# Antibody variants against a Paenibacillus MarR-family regulator

The surface covered by this antibody Fv comprised strands, adjoining loops and the edges of nearby helices on its target, a MarR-family DNA-binding transcriptional regulator from Paenibacillus. It mixed nonpolar side chains with polar groups and exposed backbone. All structures and binding outcomes described here came from computation, and none was measured.

Target sequence: MTHSAEKEILLNEMLVQVGLIQKKFQSEGEDEEKRWMMAQTKDPKAIQFLKETSTIMLHVIDAIGEMQPVNGIAISKHFGIPRGSISKLTRRLVEQEVINSENLPGNKKEVWFSLTPLGQSIYDLHKNLHAQIGQNVRKFLGRYSIEQMKFLLQCMKDTSQTSWVADETKERKEAPQETSAMSDMLALLQQLDDRKLKKAKELIQVAFFD

Starting design: VH: QVQLQESGPGLVAPSQSLSITCTVSGFSLTRSTVNWVRQPPGKGLEWLGMILGYGDTSYNSALKSRLSISKDNSKSQVFLKMNSLHTDDTARYYCARTKYNAFAYWGQGTTVTVSS VL: DIVLTQSPASLSASVGETVTITCRASGNLNGNLAWYQQKQGKSPQLLVYYAKNLLDGVPSRFSGSGSGTQYSLKINSLQPDDFGSYYCQHPSPRTTFGGGTKLEIK

Predicted starting complex, target first:
Amino acid sequence: MTHSAEKEILLNEMLVQVGLIQKKFQSEGEDEEKRWMMAQTKDPKAIQFLKETSTIMLHVIDAIGEMQPVNGIAISKHFGIPRGSISKLTRRLVEQEVINSENLPGNKKEVWFSLTPLGQSIYDLHKNLHAQIGQNVRKFLGRYSIEQMKFLLQCMKDTSQTSWVADETKERKEAPQETSAMSDMLALLQQLDDRKLKKAKELIQVAFFD
Amino acid sequence: QVQLQESGPGLVAPSQSLSITCTVSGFSLTRSTVNWVRQPPGKGLEWLGMILGYGDTSYNSALKSRLSISKDNSKSQVFLKMNSLHTDDTARYYCARTKYNAFAYWGQGTTVTVSS
Amino acid sequence: DIVLTQSPASLSASVGETVTITCRASGNLNGNLAWYQQKQGKSPQLLVYYAKNLLDGVPSRFSGSGSGTQYSLKINSLQPDDFGSYYCQHPSPRTTFGGGTKLEIK
């Protein structure tokens, strides 16, 4: 068998492993993360919320915790999520007593959000989860030698900068999109269901943030 | 550690403008809300306004026409400007950072006296 | 805008006594009320947020309670360091403070 045949066998095996990684992050990862957070608290209201919540709900809680007091327009712009989706999600969070909402006197259209104490506890649990994941990723990657890390880093950079849809543009370097690139990314994320959003967030976190 | 420190002119004449600077450290202005509060001698606390991390402002409705709050994120500074001063504007002026949806961190304040 | 009415406006008490300060709101706050202590010549300090949650480092002899439009701060077994002024607050994009309560040594 030729050198070309051996390379094809390796490529197929690598594609199988990519598929297995994707499967692991979709269903198993979400359930594991919820179980971990629920194990870190004894508050029955927090546990009940975590059982029912989604990755996008937790991201909205993060946004409010970082920017509070904040209105839906600012949340939408910062996260690039359509206003209709933010309105629906925040209404559910108010109903679940995770966030508080207020209108200014004489301005019924401007609604402002802040975390309740329950919301603050959920926000803290979610922050601690990301800290735990970060620590575990660092420990895992530390198993590789410096030369292996350099190779993996280059692969990650190449992967993040390659278009998997456009064939002819691989020879032409695309200029980075300014703020519109951020908006485009957020718009794509808004088309994903909660499971895919969680995967996208975790992949971005692991790939680009320490 | 979170710190806020106000600096202002001390003495200002009536009808002039007041400018006070709040210099912060230990947190990012791009992700935090800063409030301005004043306290006239022997009196209670009066909220003046706030500036959010993304730059939007909200003001005390009774003073809104005379107030402007701005910031410089790169210098870690928040600015309060008040126009058309009266002797009733004599007070100790504080800046405070929101956390826990409350004013968890305060500067030590700066006293401004409006007198001819 | 929400109006907060504190009572009493002033209060004299002895070390070791228990006191209660009240704050009434002109509208439902849904528990969104904070309490501050201000000692003479010092900046205010946050004691309680969301009606009943003590900030870390605040002595357990302080407790907040209430809901809707009625809120209270209770100080058990007063210490000399507890004398000063107390303010309730509704934090919002139109934040308001109560008028204050002066707690003086008898």
């Amino acid at each position: 068998m030729t050198h070309s045949a051996e390379k094809e066998i390796l490529l197929n095996e690598m594609l199988v492993q990519v598929g297995l990684i994707q499967k692991k992050f979709q269903s198993e990862g979400e359930d594991e993360e919820k179980r971990w957070m629920m194990a870190q608290t004894k508050d029955p209201k927090a546990i009940q919320f975590l059982k029912e919540t989604s990755t996008i709900m937790l991201h909205v809680i993060d946004a409010i915790g970082e920017m509070q007091p904040v209105n839906g327009i600012a949340i939408s712009k910062h996260f690039g999520i359509p206003r209709g989706s933010i309105s629906k999600l925040t209404r559910r969070l108010v109903e679940q007593e995770v966030i508080n909402s207020e209108n200014l006197p004489g301005n019924k259209k401007e609604v402002w959000f802040s975390l309740t104490p329950l919301g603050q506890s959920i926000y803290d649990l979610h922050k601690n989860l990301h800290a735990q994941i970060g620590q575990n990723v660092r420990k895992f990657l530390g198993r590789y030698s410096i030369e292996q890390m350099k190779f993996l880093l280059q692969c990650m950079k190449d992967t993040s900068q390659t278009s998997w849809v456009a064939d002819e543009t691989k020879e032409r370097k695309e200029a980075p999109q300014e703020t519109s690139a951020m908006s485009d990314m957020l718009a794509l994320l808004q088309q994903l269901d909660d499971r895919k959003l969680k995967k996208a967030k975790e992949l971005i976190q692991v790939a680009f943030f320490d | 550690q979170v710190q806020l420190q106000e600096s202002g002119p001390g003495l200002v004449a009536p009808s002039q403008s007041l400018s006070i600077t709040c210099t912060v450290s230990g947190f990012s202005l791009t992700r935090s809300t800063v409030n301005w509060v004043r306290q006239p001698p022997g009196k209670g606390l009066e909220w003046l306004g706030m500036i959010l991390g993304y730059g939007d402002t909200s003001y005390n409705s009774a003073l809104k026409s005379r107030l402007s709050i701005s910031k410089d994120n790169s210098k870690s500074q928040v600015f309060l400007k008040m126009n058309s001063l009266h002797t009733d504007d004599t007070a100790r002026y504080y800046c405070a950072r929101t956390k826990y949806n409350a004013f968890a961190y305060w500067g030590q304040g700066t006293t401004v006296t409006v007198s001819s | 805008d929400i109006v907060l009415t504190q009572s009493p406006a002033s209060l004299s008490a002895s070390v070791g006594e228990t006191v209660t300060i009240t704050c009434r709101a002109s509208g439902n706050l849904n528990g969104n009320l904070a309490w501050y202590q201000q000692k003479q010549g010092k900046s205010p300090q946050l004691l309680v947020y969301y009606a009943k949650n003590l900030l870390d480092g605040v002595p357990s002899r302080f407790s907040g309670s209430g809901s809707g439009t009625q809120y209270s701060l209770k100080i058990n077994s007063l210490q000399p360091d507890d004398f000063g002024s107390y303010y309730c607050q509704h934090p919002s994009p139109r934040t308001t403070f109560g008028g204050g309560t002066k707690l003086e040594i008898k």

Binder residues carry the prefix H: for the heavy chain or L: for the light chain, and target residues carry none. Numbering runs sequentially along each chain and follows no antibody scheme.

In the starting model, H:T33, H:M50 and H:L52 gathered around the target's loop residue P69, and H:T33 also hydrogen-bonded to the backbone of Q68. H:N101 and L:H90 bonded to the strand residues S114 and E102, respectively. L:Y50 lay along L115 to P117, while L:P93 rested on L104 and W112. Each step applied one or more swaps to the parent sequence, meaning the best design up to that point, and was judged against it.

Step 1. H:L52→M, in CDR-H2, gave a predicted gain. Leucine had touched both P69 and W112, whereas methionine kept only the W112 contact. Its flexible, unbranched chain may have fitted the tryptophan ring more comfortably, although the contacts alone did not explain the improvement. The swap was carried forward.

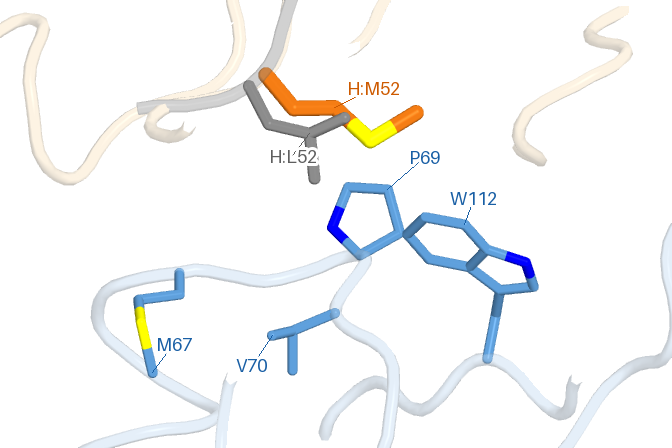
H:L52→M is shown near M67, P69, V70 and W112, with the old side chain in gray, the new one in orange and target residues in blue. Dashes in these pictures mark polar contacts in a single prediction; some don't hold up in repeat predictions, and the text doesn't count them.

Step 2. H:T33→Y / L:S92→N produced a large predicted loss. In the parent sequence, H:T33 of CDR-H1 bonded to the Q68 backbone, and L:S92 of CDR-L3 only grazed E102. The variant could not be placed reliably on the target, so its contacts were unknown. A bulky tyrosine probably could not reproduce threonine's close approach to the backbone, but the paired swaps left the cause open. Neither was kept.

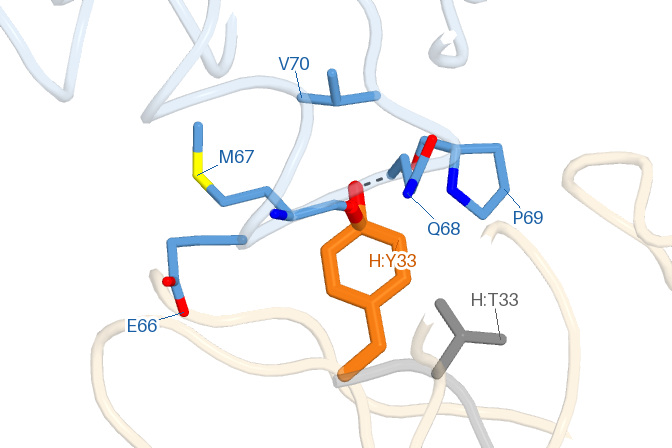
H:T33→Y is shown beside the target segment from E66 to V70.

Step 3. A predicted loss followed L:N32→R / L:P93→S. L:N32 in CDR-L1 had made only marginal contact with E102, while L:P93 in CDR-L3 had rested against P69 and L104. No dependable binding geometry emerged for the variant. Serine offers less nonpolar surface and less backbone restraint than proline, and arginine adds bulk and charge, so either swap could have been responsible. The parent sequence stood.

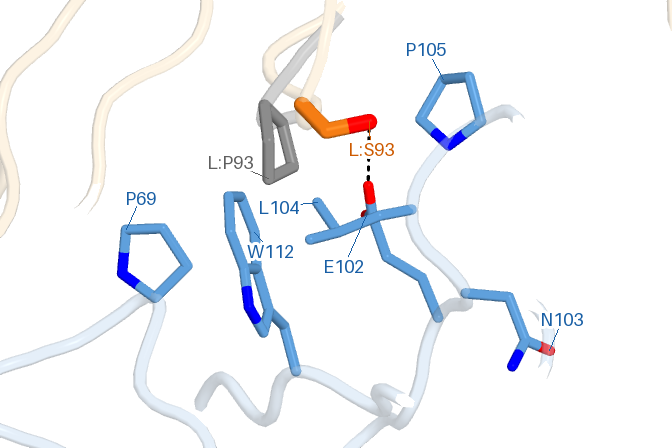
L:P93→S is shown with P69, E102 to P105, and W112 of the target.

Step 4. H:Y54→F, which removed a hydroxyl from CDR-H2, led to a predicted loss and was dropped. Tyrosine had lain against the helical residues M67 and A74, and phenylalanine retained both and added H78. The contacts therefore did not account for the result. One possibility is that this site, close to the polar K77 and H78, suited a ring with a polar tip.

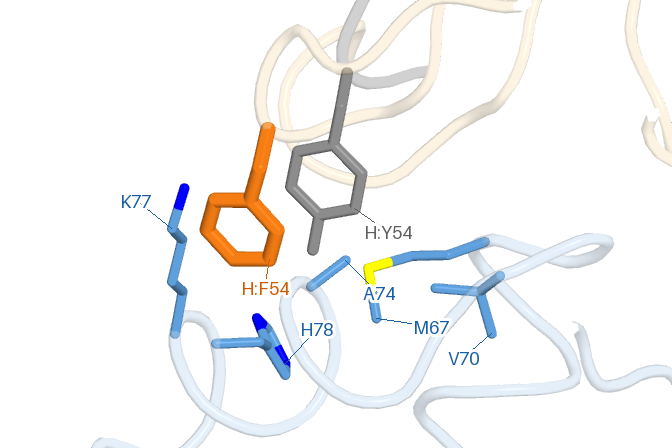
H:Y54→F is shown among target residues M67, V70, A74, K77 and H78.

Step 5. The pair H:Y54→D / H:T98→I also registered a predicted loss. Aspartate gave up the ring's packing against M67 and scarcely reached A74. In CDR-H3, isoleucine settled against Q68, which threonine had only brushed. The lost aromatic packing plausibly outweighed that added contact, though neither swap was tested alone. Both were discarded.

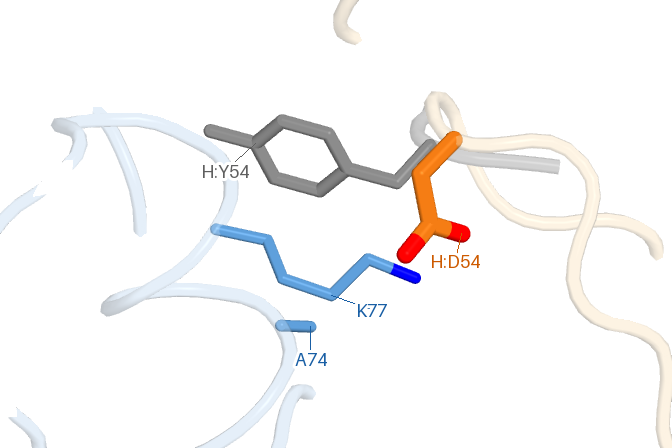
H:Y54→D is shown near A74 and K77, with the old binder laid onto the new pose.

Step 6. With H:N101→F in CDR-H3, the predicted loss was large. Asparagine had both touched S114 and hydrogen-bonded to it, and the variant yielded no trustworthy model of the complex. A phenyl ring cannot replace the hydrogen bonding of an amide and needs more room, which suggested that this site favored a compact polar residue. Asparagine was retained.

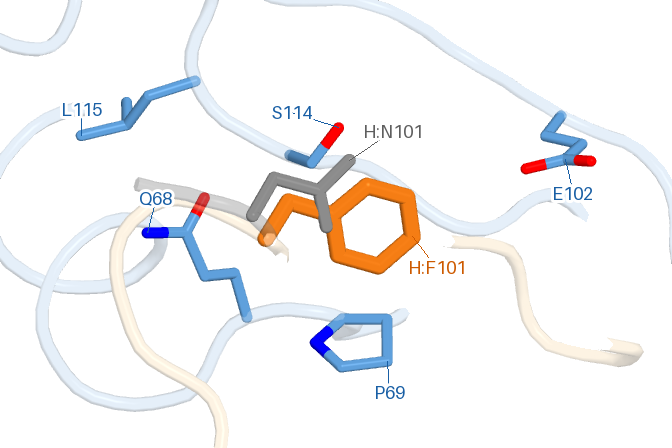
H:N101→F is shown with target residues Q68, P69, E102, S114 and L115.

Step 7. H:M50→H caused a large predicted loss. The methionine, in CDR-H2, had pressed against P69, but the histidine variant had no well-defined position on the target. Proline's ring presents a small hydrocarbon surface, which a pliable nonpolar chain probably covered better than a rigid, polar imidazole could. The parent sequence was unchanged.

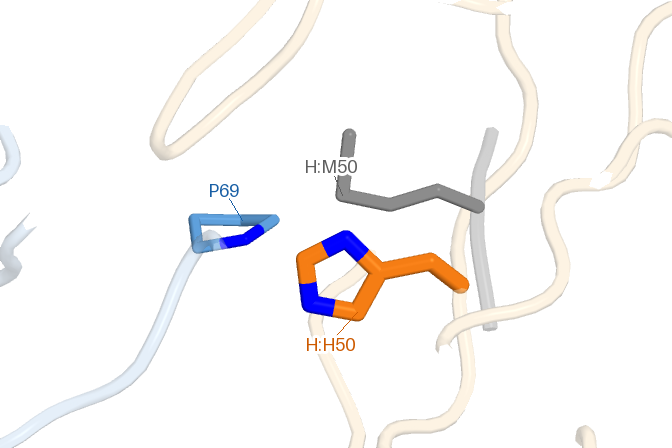
H:M50→H is shown next to the target's P69.

Step 8. The single swap H:T33→K brought a large predicted loss and was set aside. Threonine's hydrogen bond to the Q68 backbone was again at stake, and the new pose was too uncertain to interpret. Lysine can donate hydrogen bonds, but its charged group sits at the end of a long chain, probably too far out for a site so near the target's main chain.

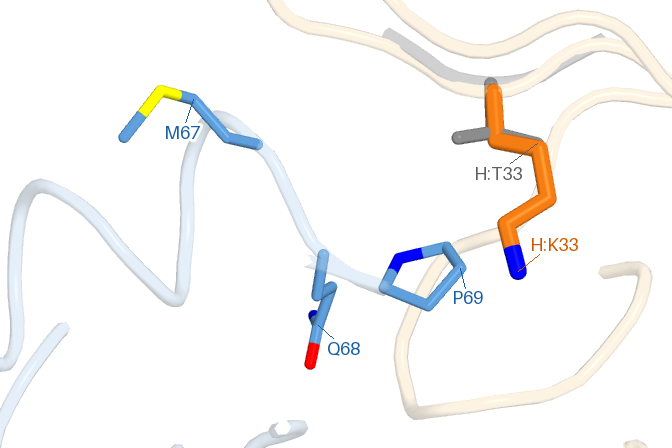
H:T33→K is shown near M67, Q68 and P69, with the variant laid onto the earlier design's pose.

Step 9. H:Y100→K, in CDR-H3, yielded a predicted gain. Tyrosine had leaned on Q120, whereas lysine formed a salt bridge with D124, one helical turn farther along. Elsewhere, H:D56 gained a hydrogen bond to N71 and contact with W112, while coming close to the like-charged E110. H:N101 lost its hold on S114, and L:H90 lost its bond to E102. Pairing a positive side chain with the acidic D124 was the most direct explanation, although the wider rearrangement may have contributed. This variant became the parent sequence.

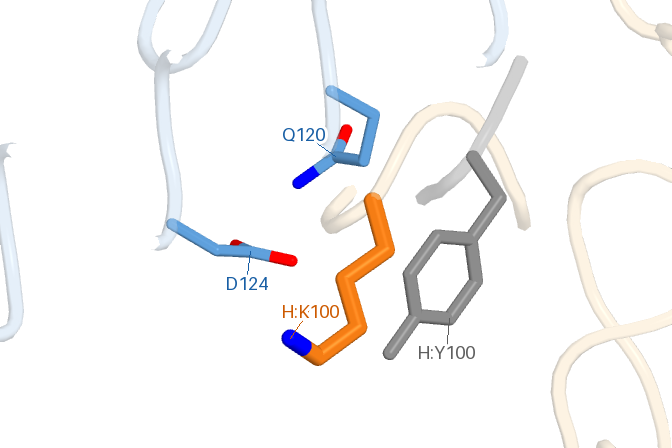
H:Y100→K is shown with Q120 and D124 of the target.

Step 10. A predicted gain came from H:G53→A in CDR-H2. Glycine had made no consistent contact with the target, and alanine's methyl group now met M67. At the same time, L:P93 shifted its contacts from P69 and L104 to E102, and the bond between H:D56 and N71 disappeared. Alanine may have filled a small gap beside the nonpolar methionine, and may also have steadied the loop. It was carried forward.

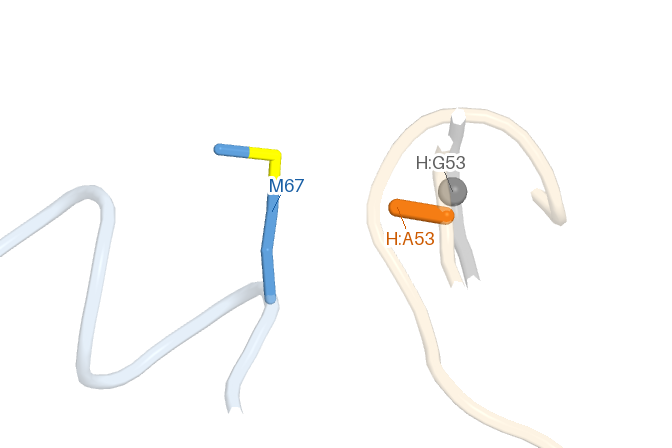
H:G53→A is shown beside the target's M67.

Step 11. H:T33→M resulted in a large predicted loss. Threonine by then bonded to the backbone of both M67 and Q68 and also touched P69, whereas the methionine variant could not be positioned with confidence. Tyrosine, lysine and methionine differ in chemistry, but all are longer than threonine and lack its hydroxyl close to the main chain. That shared difference pointed to a need for a short hydrogen-bonding residue, and H:T33 stayed.

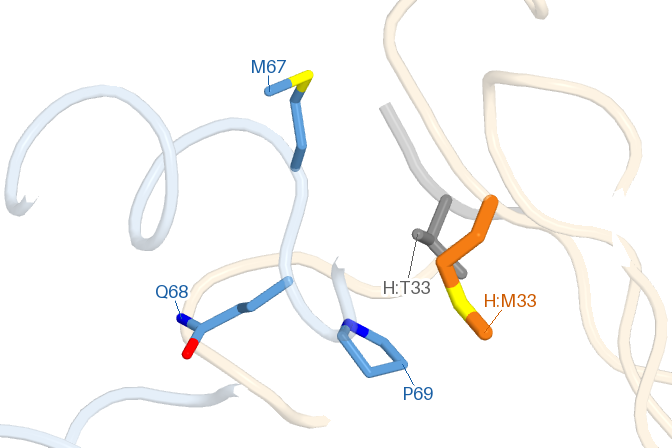
H:T33→M is shown with target residues M67, Q68 and P69.

Step 12. Together, L:Y50→D / L:P93→L delivered a predicted gain. In CDR-L2, tyrosine had bonded to the L115 backbone and covered L115, T116, P117 and Q120, of which aspartate kept only P117. In CDR-L3, proline had contacted just E102, but leucine spread across P69, E102, N103, L104 and W112 and made a backbone hydrogen bond to E102. H:N101 and L:N32 now bonded to the L115 backbone, and L:N32 also bonded to N100. Leucine's broad packing may have driven the gain, or removal of the tyrosine may have let the asparagines approach L115. The two effects were not separated, and both swaps entered the parent sequence.

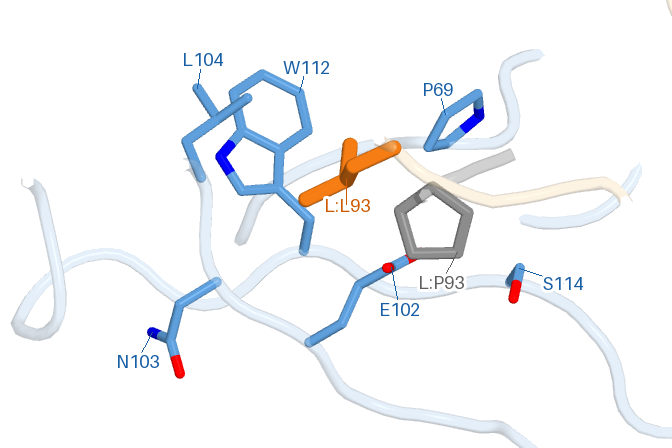
L:P93→L is shown among P69, E102, N103, L104, W112 and S114 of the target.

Step 13. For H:M50→D / H:D56→L, the outcome was a large predicted loss. These CDR-H2 residues had lain against P69 and W112, respectively, and no reliable pose was found once they were replaced. A carboxylate facing the nonpolar P69 would be costly to strip of water, consistent with the result for histidine in step 7. A contribution from H:D56→L could not be excluded, and neither swap was kept.

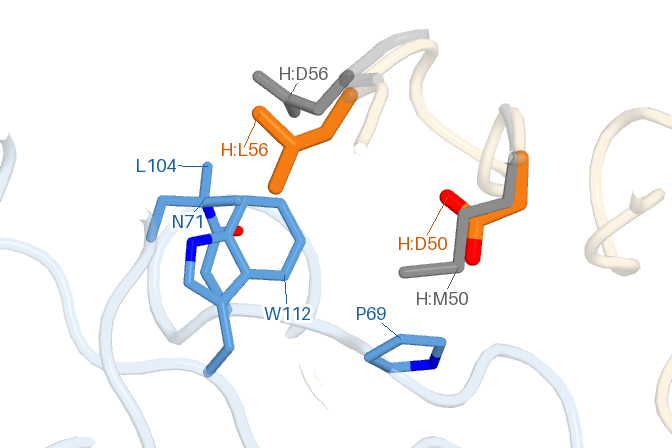
H:M50→D / H:D56→L is shown near P69, N71, L104 and W112, with the variant laid onto the earlier design's pose.

Step 14. L:N30→K, in CDR-L1, left predicted binding essentially level. Asparagine's hydrogen bond to N100 gave way to glancing lysine contacts with N100 and P117, while a salt bridge appeared between H:R97 and E66. These changes may have offset each other, or the original bond may have mattered little. The parent sequence kept its asparagine.

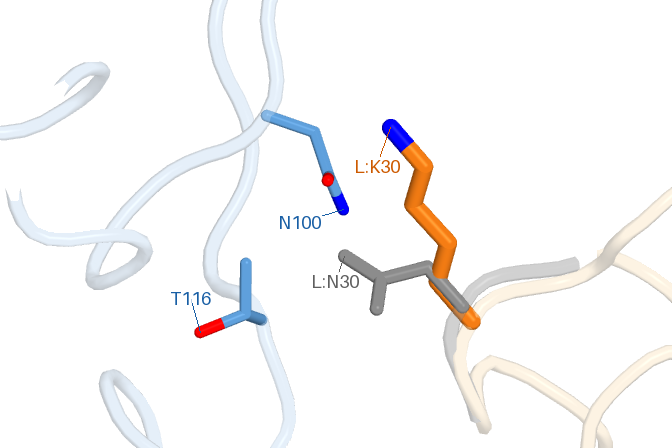
L:N30→K is shown with the target's N100 and T116.

Step 15. H:N101→D incurred a large predicted loss and was not adopted. Aspartate preserved the contact with Q68 but not the hydrogen bond to the L115 backbone. L:N32 also lost its bonds to N100 and L115, and H:Y54 parted from M67. Aspartate is nearly the same shape as asparagine, but its side chain is charged and cannot donate a hydrogen bond. Taken with the phenylalanine result, this suggested a preference for a small, neutral donor.

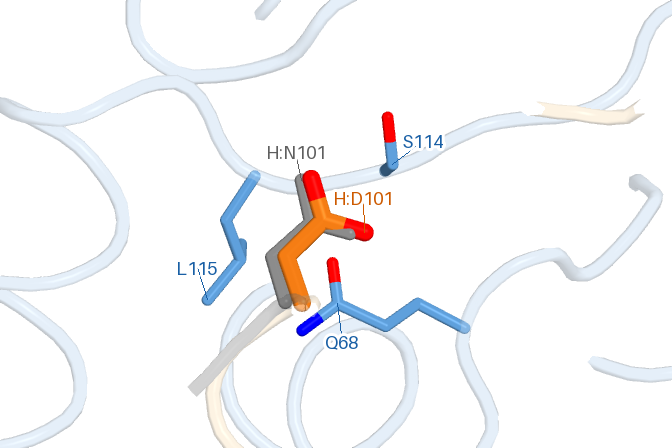
H:N101→D is shown near target residues Q68, S114 and L115.

Step 16. A large predicted loss accompanied L:L93→D. Leucine had occupied the patch formed by P69, E102, N103, L104 and W112, and the variant's placement was too uncertain to assign contacts. Aspartate would be expected to cover the nonpolar side chains poorly and to be repelled by E102. Serine, the other polar residue tried here, had also been part of a predicted loss. Leucine was retained.

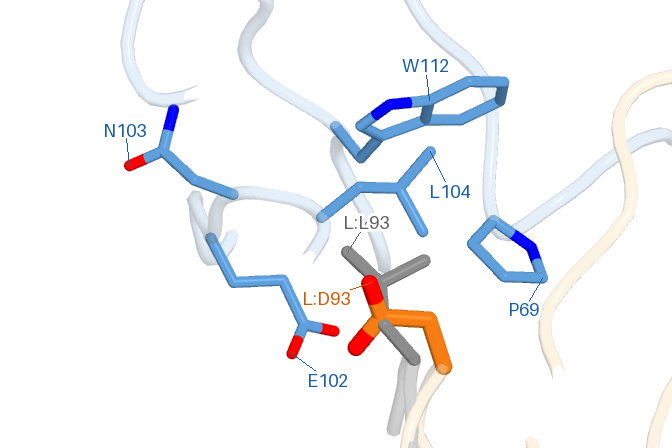
L:L93→D is shown with P69, E102, N103, L104 and W112, with the variant laid onto the earlier design's pose.

The best design overall was the one from step 12, which carried H:L52→M / H:G53→A / H:Y100→K / L:Y50→D / L:P93→L. It showed a large predicted gain over the start, and its interface was modelled with confidence.

Final design: VH: QVQLQESGPGLVAPSQSLSITCTVSGFSLTRSTVNWVRQPPGKGLEWLGMIMAYGDTSYNSALKSRLSISKDNSKSQVFLKMNSLHTDDTARYYCARTKKNAFAYWGQGTTVTVSS VL: DIVLTQSPASLSASVGETVTITCRASGNLNGNLAWYQQKQGKSPQLLVYDAKNLLDGVPSRFSGSGSGTQYSLKINSLQPDDFGSYYCQHPSLRTTFGGGTKLEIK

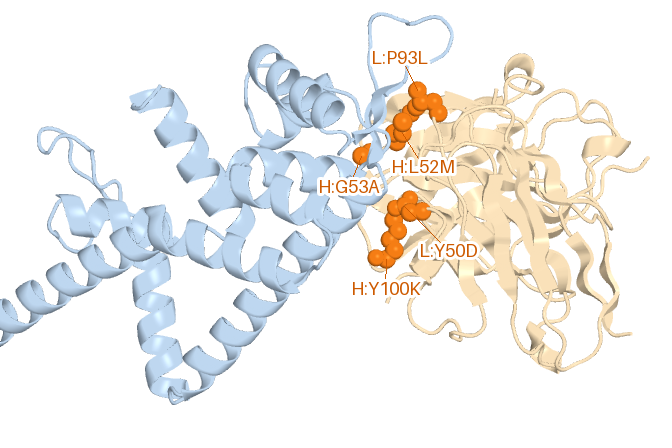
The whole final complex is shown with the target in pale blue, the binder in pale orange and the side chains that differ from the start as orange spheres.

Against this target, the predictions favored nonpolar cover for M67, P69, L104 and W112. Methionines at H:50 and H:52 and alanine at H:53 supplied it on the heavy chain, together with tyrosine at H:54, which fared better than phenylalanine. Leucine at L:93 supplied it on the light chain, although its gain was seen only alongside aspartate at L:50.

Around that patch, the predictions favored short, neutral side chains that could bond to the target's backbone: threonine at H:33 for M67 and Q68, and asparagine at H:101 for L115. Asparagine at L:32 joined the same network but was never varied alone. A positive charge was favored at H:100, where lysine reached D124, whereas lysine at L:30 made little difference. The swaps to avoid, on these predictions, were long side chains at H:33, a bulky ring or an acid at H:101, and polar or charged residues at H:50 and L:93.